# Side-chain replacements in a nanobody against a putative pterin-4-alpha-carbinolamine dehydratase

The starting design is a 115-residue nanobody modelled against a putative pterin-4-alpha-carbinolamine dehydratase, or possibly one domain of it. All structures and effects on binding described here are computed, not measured. Residues are numbered sequentially along each chain, without an antibody numbering scheme.

Target sequence: MATQTPEPQSPETLTKKKCEPCEGGVDPYTREQSEAQLKNLPGWKLTDDGQRIRKQWTVKDFMAGMDFFNKCAEVAEADGHHPDLHIEGYRNASVELWTHAIGGLSENDFILAAKIDQLPIETKE

Starting nanobody: QVQLQESGGGLVQAGGSLRLSCAVSGITSPILLTYWYRQAPGKQRELVAIILLDGSTNYADSAKGRFTISRDNTKNTVYLQMDNLKPEDTAVYYCNALADGAEYWGQGTQVTVSS

The binder lies across two helices and neighbouring loops of the target. In CDR1, Leu32 rests against target Lys115 and Gln118, Leu33 against Val75, and Tyr35 hydrogen-bonds to Glu74. CDR2 runs from the helix bearing Glu74 to Asp79 across to target Lys16, Lys17 and Lys18. In CDR3, Leu98 meets target Lys71 and Pro120, and Gly101 forms a backbone hydrogen bond with Gln118. Every replacement is made in the binder and compared with the running best.

## Round 1: p.Leu33Met and p.Ser56Phe

Combining p.Leu33Met and p.Ser56Phe is predicted to be very harmful, and the starting design stays. Leu33 originally touches target Val75, while Ser56 sits against Ala78 and hydrogen-bonds to Asp79. The variant cannot be placed reliably, so its contacts are unknown. A phenyl ring may crowd the helix, but methionine could share the blame.

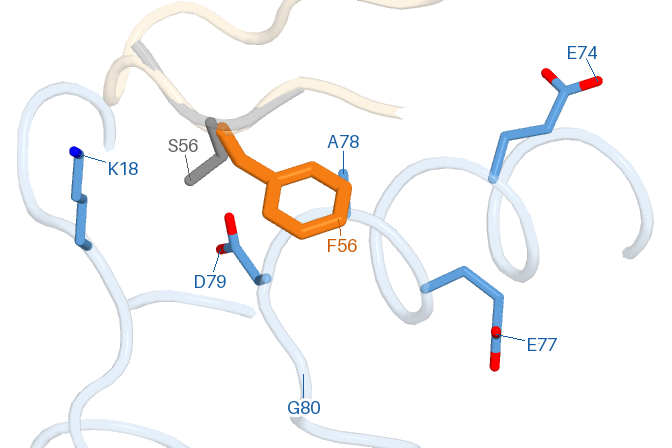
The p.Ser56Phe variant laid onto the earlier pose near target Ala78 and Asp79, with the old side chain gray, the new one orange and target residues blue. These views use one predicted model apiece and draw its polar contacts as dashes; the text follows the consensus of the predictions, so the two can differ.

## Round 2: p.Leu32Phe and p.Ser56Val

With p.Leu32Phe and p.Ser56Val, the nanobody is a poorer predicted binder and is set aside. Its position on the target is uncertain. Phenylalanine adds bulk where Leu32 meets target Lys115 and Gln118, and valine lacks the hydroxyl that Ser56 offers to Asp79. Either could matter.

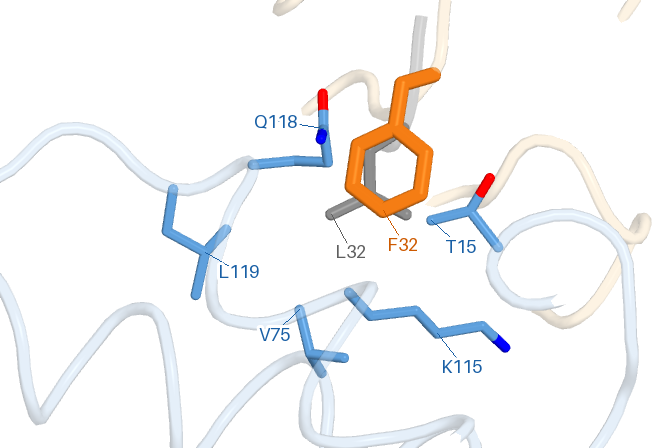
Position 32 with p.Leu32Phe, near target Lys115, Gln118 and Leu119.

## Round 3: p.Asp54Ser and p.Asp100Asn

Together, p.Asp54Ser and p.Asp100Asn are predicted to boost binding, and both enter the running best. Asp54 forms a salt bridge with target Lys115 but lies close to the equally negative Asp79. Ser54 hydrogen-bonds to Lys115 instead, plausibly keeping a polar link while relieving repulsion. In CDR3, Asp100 only grazes target Gln118, whereas Asn100 makes a backbone hydrogen bond to it. Binder Leu52 also gains contact with Lys115.

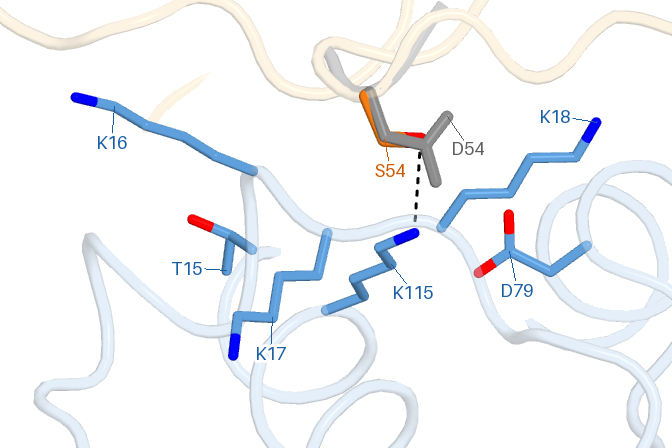
Position 54 with p.Asp54Ser, among target Lys16, Lys17, Lys18, Asp79 and Lys115.

## Round 4: p.Tyr35Leu and p.Gly101Arg

The pair p.Tyr35Leu and p.Gly101Arg is predicted to be highly advantageous and is carried forward. Leu35 gives up tyrosine's hydrogen bond to target Glu74 and has no consistent contact here. Arg101 keeps the backbone bond to Gln118 and, unlike glycine, has a side chain to lay against Gln118 and Leu119. Binder Leu32 now reaches Leu119 too. The added packing may explain the gain, although neither replacement is tested alone.

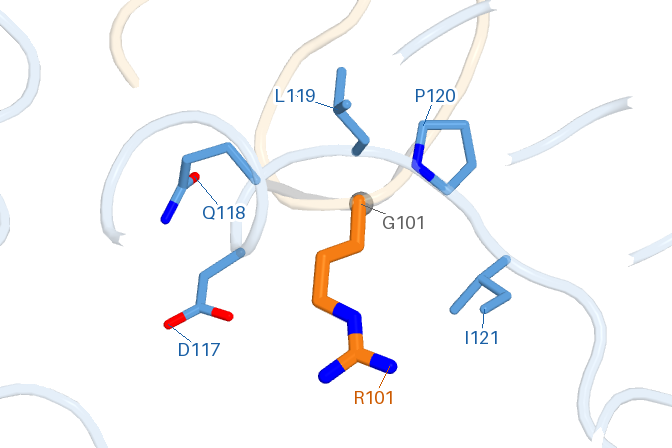
Position 101 with p.Gly101Arg, beside target Asp117, Gln118, Leu119 and Pro120.

## Round 5: p.Leu32Tyr and p.Ser54Thr

Introducing p.Leu32Tyr and p.Ser54Thr is predicted to diminish binding sharply, so neither is kept. Of leucine's three target partners, Lys115, Gln118 and Leu119, Tyr32 retains only Gln118. Thr54 loses both Lys18 and the hydrogen bond to Lys115. Binder Leu53 leaves Lys16, though Leu47 picks up Glu74. The surroundings of Lys115 may have little room for a ring or an extra methyl group.

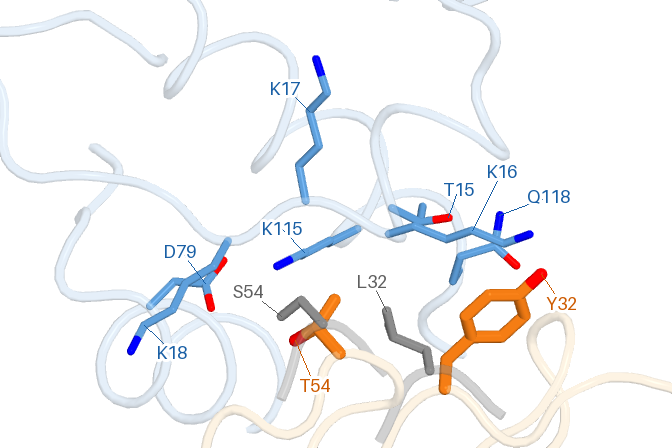
The replacements p.Leu32Tyr and p.Ser54Thr, near target Lys16, Lys17, Lys115 and Gln118.

## Round 6: p.Ile50Tyr and p.Ser56Asp

A much poorer predicted binder results from p.Ile50Tyr with p.Ser56Asp, and the running best stands. Tyr50 keeps isoleucine's contact with target Glu74, bonds to its backbone and reaches Ala78, while binder Tyr37 also bonds to Glu74. However, Asp56 puts a negative charge beside target Asp79, where serine makes a hydrogen bond, and binder Leu52 and Ser54 both lose Lys115. Repulsion or the larger ring may unsettle CDR2.

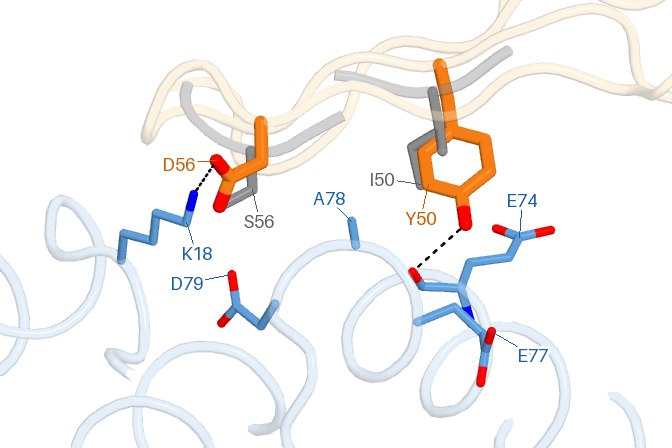
The replacements p.Ile50Tyr and p.Ser56Asp, facing target Lys18, Glu74, Ala78 and Asp79.

## Round 7: p.Pro30Asp and p.Leu98Val

The combination of p.Pro30Asp and p.Leu98Val is predicted to be helpful and becomes the running best. Pro30 has no lasting partner, whereas Asp30 forms a salt bridge with target Lys16. Val98 keeps Pro120 and trades Lys71 for Leu119. Binder Tyr37 and Asn96 now hydrogen-bond to Lys71, perhaps because the shorter valine leaves room, and Leu47 meets Glu74. Both replacements could contribute.

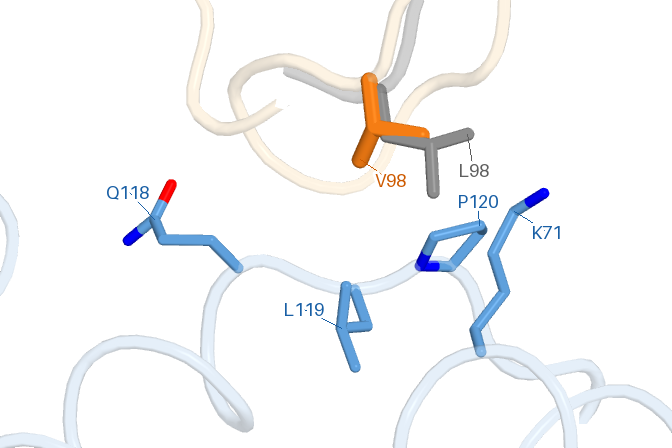
Position 98 with p.Leu98Val, near target Lys71, Leu119 and Pro120.

## Round 8: p.Leu52Lys and p.Arg101Tyr

Pairing p.Leu52Lys with p.Arg101Tyr is predicted to be severely damaging, and both are dropped. No dependable binding arrangement emerges. Leu52 normally covers target Val75 and Ala78, a nonpolar patch where burying a charge would probably be costly. The effect of tyrosine, which replaces the arginine lying along target Gln118, cannot be separated out.

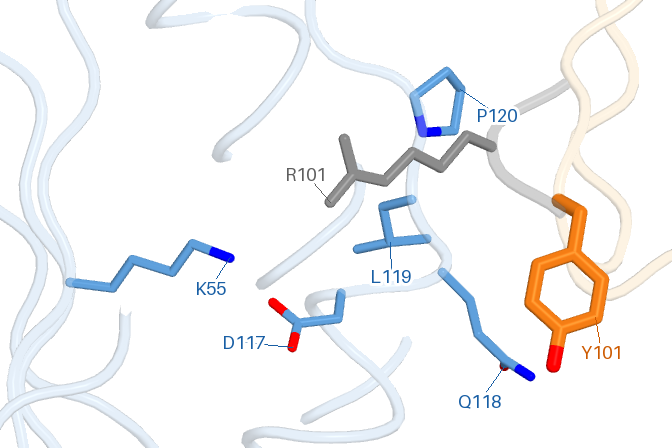
Position 101 with p.Arg101Tyr, near target Lys55, Asp117, Gln118 and Leu119.

## Round 9: p.Ser56Gly

On its own, p.Ser56Gly is predicted to be harmless but no improvement, so serine stays. Glycine loses the hydrogen bond to target Asp79 and only brushes Ala78, while binder Leu52 gains contact with Asp79. The bond therefore seems dispensable, which suggests that small size matters more here than the hydroxyl.

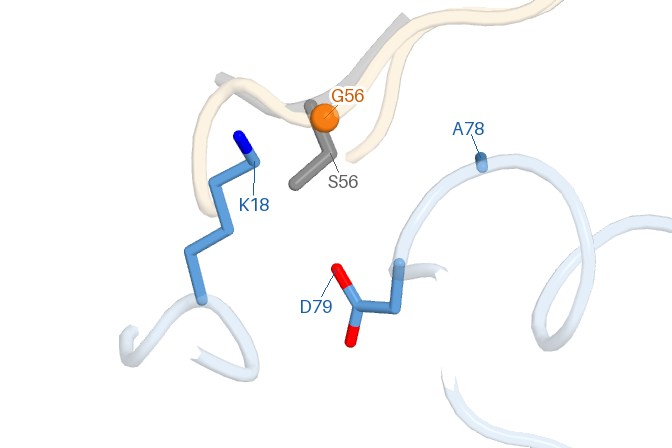
Position 56 with p.Ser56Gly, beside target Lys18, Ala78 and Asp79.

## Round 10: p.Leu53Gln

Predicted binding is essentially unchanged by p.Leu53Gln, which is not adopted. Like leucine, glutamine lies against target Lys16, and its amide adds a hydrogen bond to Thr15. That bond may simply replace bonds to water.

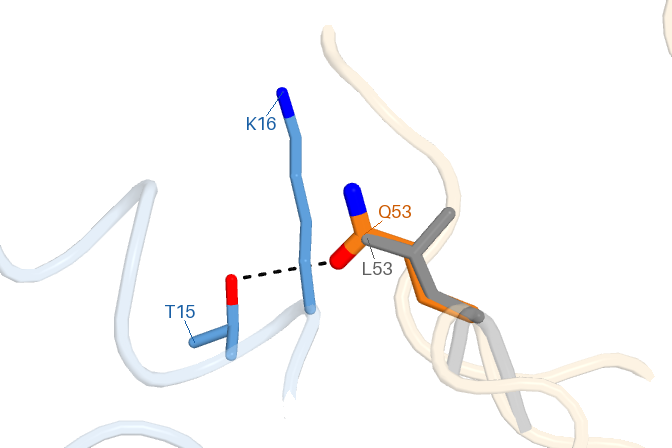
Position 53 with p.Leu53Gln, next to target Thr15 and Lys16.

## Round 11: p.Arg101Val and p.Glu103Leu

The variant with p.Arg101Val and p.Glu103Leu is a poorer predicted binder and is not kept. Val101 preserves the backbone bond to target Gln118 and touches Leu119. In contrast, Leu103 exchanges glutamate's salt bridge with target Lys71 for contact with Pro120, and binder Asn96 loses its bond to Lys71 as well. Weaker pairing with this lysine is the likelier cause.

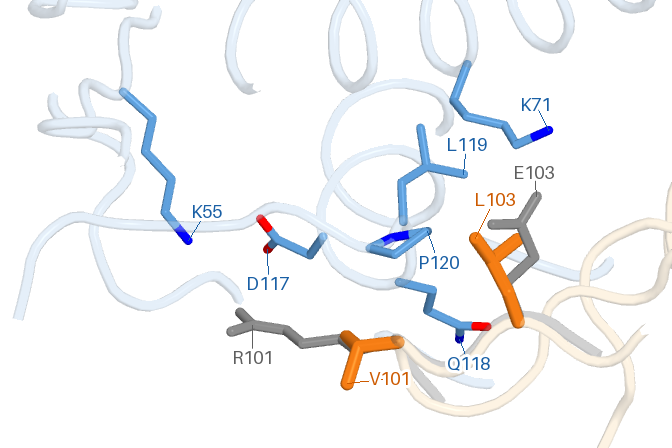
The replacements p.Arg101Val and p.Glu103Leu, near target Lys71, Gln118, Leu119 and Pro120.

## Round 12: p.Val98Ala and p.Arg101Asn

Together, p.Val98Ala and p.Arg101Asn are predicted to be tolerated without benefit, and the running best stands. Ala98 loses target Leu119 and scarcely reaches Pro120, while binder Tyr37 and Leu47 let go of Lys71 and Glu74, respectively. Asn101 keeps the backbone bond to Gln118 and adds hydrogen bonds to the backbone of Asp117 and Leu119. Gains and losses may cancel.

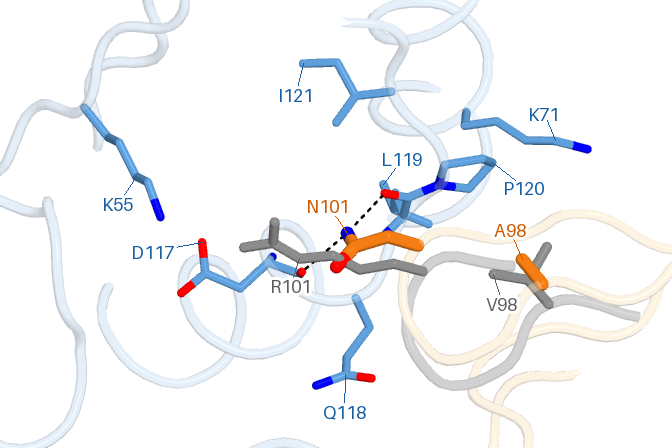
The replacements p.Val98Ala and p.Arg101Asn, near target Asp117, Gln118, Leu119 and Pro120.

## Round 13: p.Leu33Ala

The single replacement p.Leu33Ala is predicted to be advantageous and joins the running best. Leucine touches target Val75, whereas alanine has no persistent partner, so the contacts do not explain the gain. A smaller side chain may let CDR1 settle more easily, a reading compatible with the methionine variant of round 1.

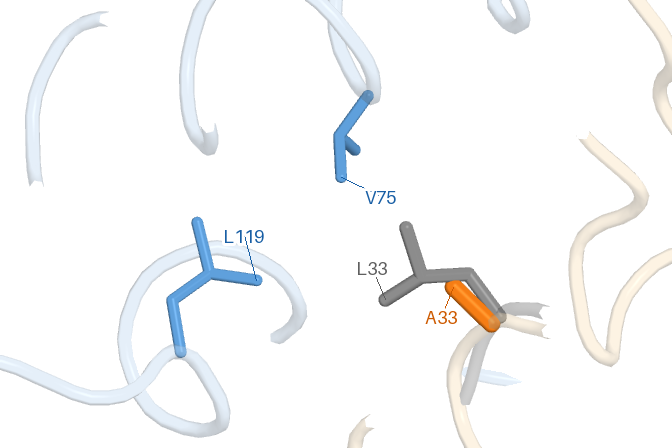
Position 33 with p.Leu33Ala, near target Val75 and Leu119.

## Round 14: p.Gly55Gln

The replacement p.Gly55Gln is predicted to be neutral, and glycine is retained. Both residues merely skim target Lys18, so the added side chain appears to find little to engage.

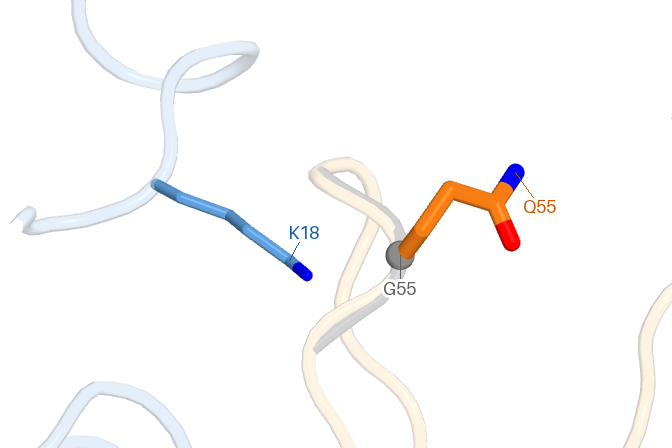
Position 55 with p.Gly55Gln, near target Lys18.

## Round 15: p.Leu35His and p.Ser56Tyr

Applying p.Leu35His and p.Ser56Tyr is predicted to be very harmful, and neither is kept. Leu35 by now touches target Glu74, and histidine adds a hydrogen bond to it. Tyr56 lies against Lys18 and Ala78 but loses the bond to Asp79. In the binder framework, Tyr37 loses its bonds to Lys71 and Glu74, and Leu47 leaves Glu74. Since glycine is tolerated at 56, added bulk at either position is a likelier cause than the missing Asp79 bond.

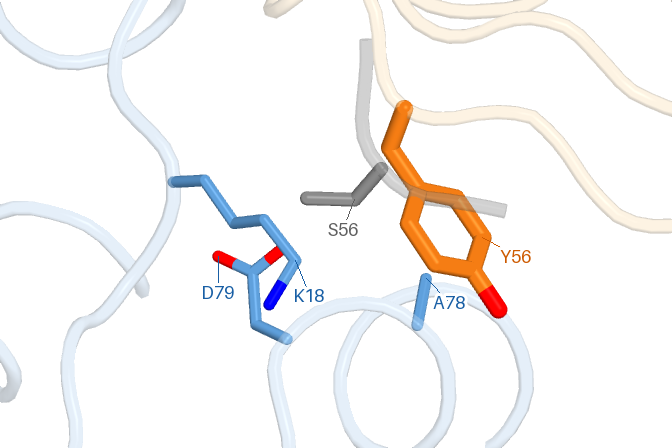
Position 56 with p.Ser56Tyr, beside target Lys18, Ala78 and Asp79.

## Round 16: p.Gly55His and p.Arg101Gln

With p.Gly55His and p.Arg101Gln, predicted binding stays about level, and the running best is retained. His55 loses glycine's faint contact with target Lys18. Gln101 gives up arginine's bond to the backbone of target Asp117 but avoids its positive charge near target Lys55. Its packing and backbone bond with Gln118 persist, suggesting that arginine's charge is unnecessary.

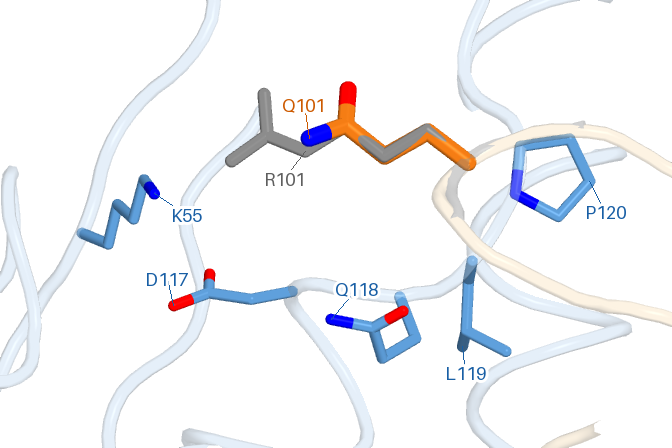
Position 101 with p.Arg101Gln, near target Lys55, Asp117 and Gln118.

## Round 17: p.Leu35Thr

The replacement p.Leu35Thr is predicted to be harmless, with no gain, so leucine stays. The shorter threonine no longer reaches target Glu74, but binder Tyr37 leans against that residue and Val98 meets Pro120. Direct contact from position 35 appears optional.

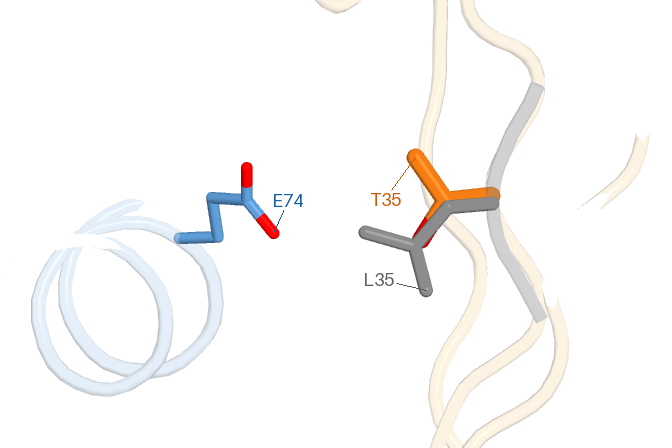
Position 35 with p.Leu35Thr, near target Glu74.

## The final design

The overall best is the design from round 13, a far better predicted binder than the start, with a confidently modelled interface. It carries p.Pro30Asp, p.Leu33Ala, p.Tyr35Leu, p.Asp54Ser, p.Leu98Val, p.Asp100Asn and p.Gly101Arg.

Final nanobody: QVQLQESGGGLVQAGGSLRLSCAVSGITSDILATLWYRQAPGKQRELVAIILLSGSTNYADSAKGRFTISRDNTKNTVYLQMDNLKPEDTAVYYCNAVANRAEYWGQGTQVTVSS

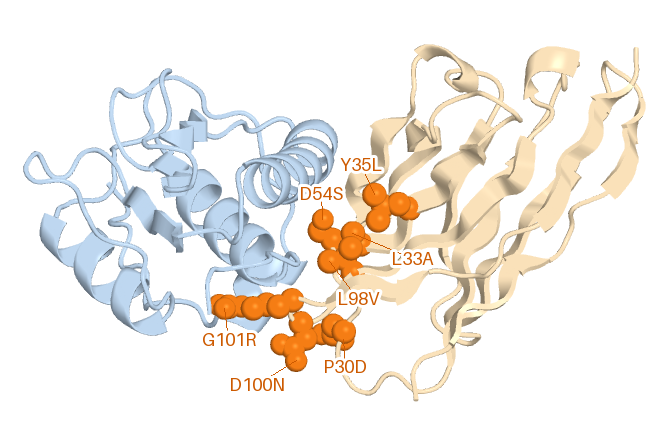
The whole final complex, with the target pale blue, the binder pale orange and side chains that differ from the start shown as orange spheres.

## What the predictions favor against this target

The predictions favor polar partners for the target's lysines: binder Asp30 for Lys16, the small, neutral Ser54 for Lys115, and Glu103, Tyr37 and Asn96 for Lys71. Aliphatic side chains carry much of the packing, with binder Leu32 against target Lys115 and Gln118, Leu47 and Ile50 against Glu74, Leu52 over Val75 and Ala78, and Val98 by Leu119. CDR3 holds target Gln118 through backbone hydrogen bonds at binder positions 100 and 101, with arginine, glutamine or asparagine all workable at 101.

Small residues are favored elsewhere in the binder: alanine at 33 and serine or glycine at 56. Position 35 accepts leucine or threonine, and 53 and 55 allow some variation. The predictions argue against rings at 32, 35 and 50, anything larger than serine at 54 or 56, acids beside target Asp79, a charge at 52, and loss of the acid at 103. These cautions come from paired replacements, so each is less certain than the single-replacement preference for alanine at 33.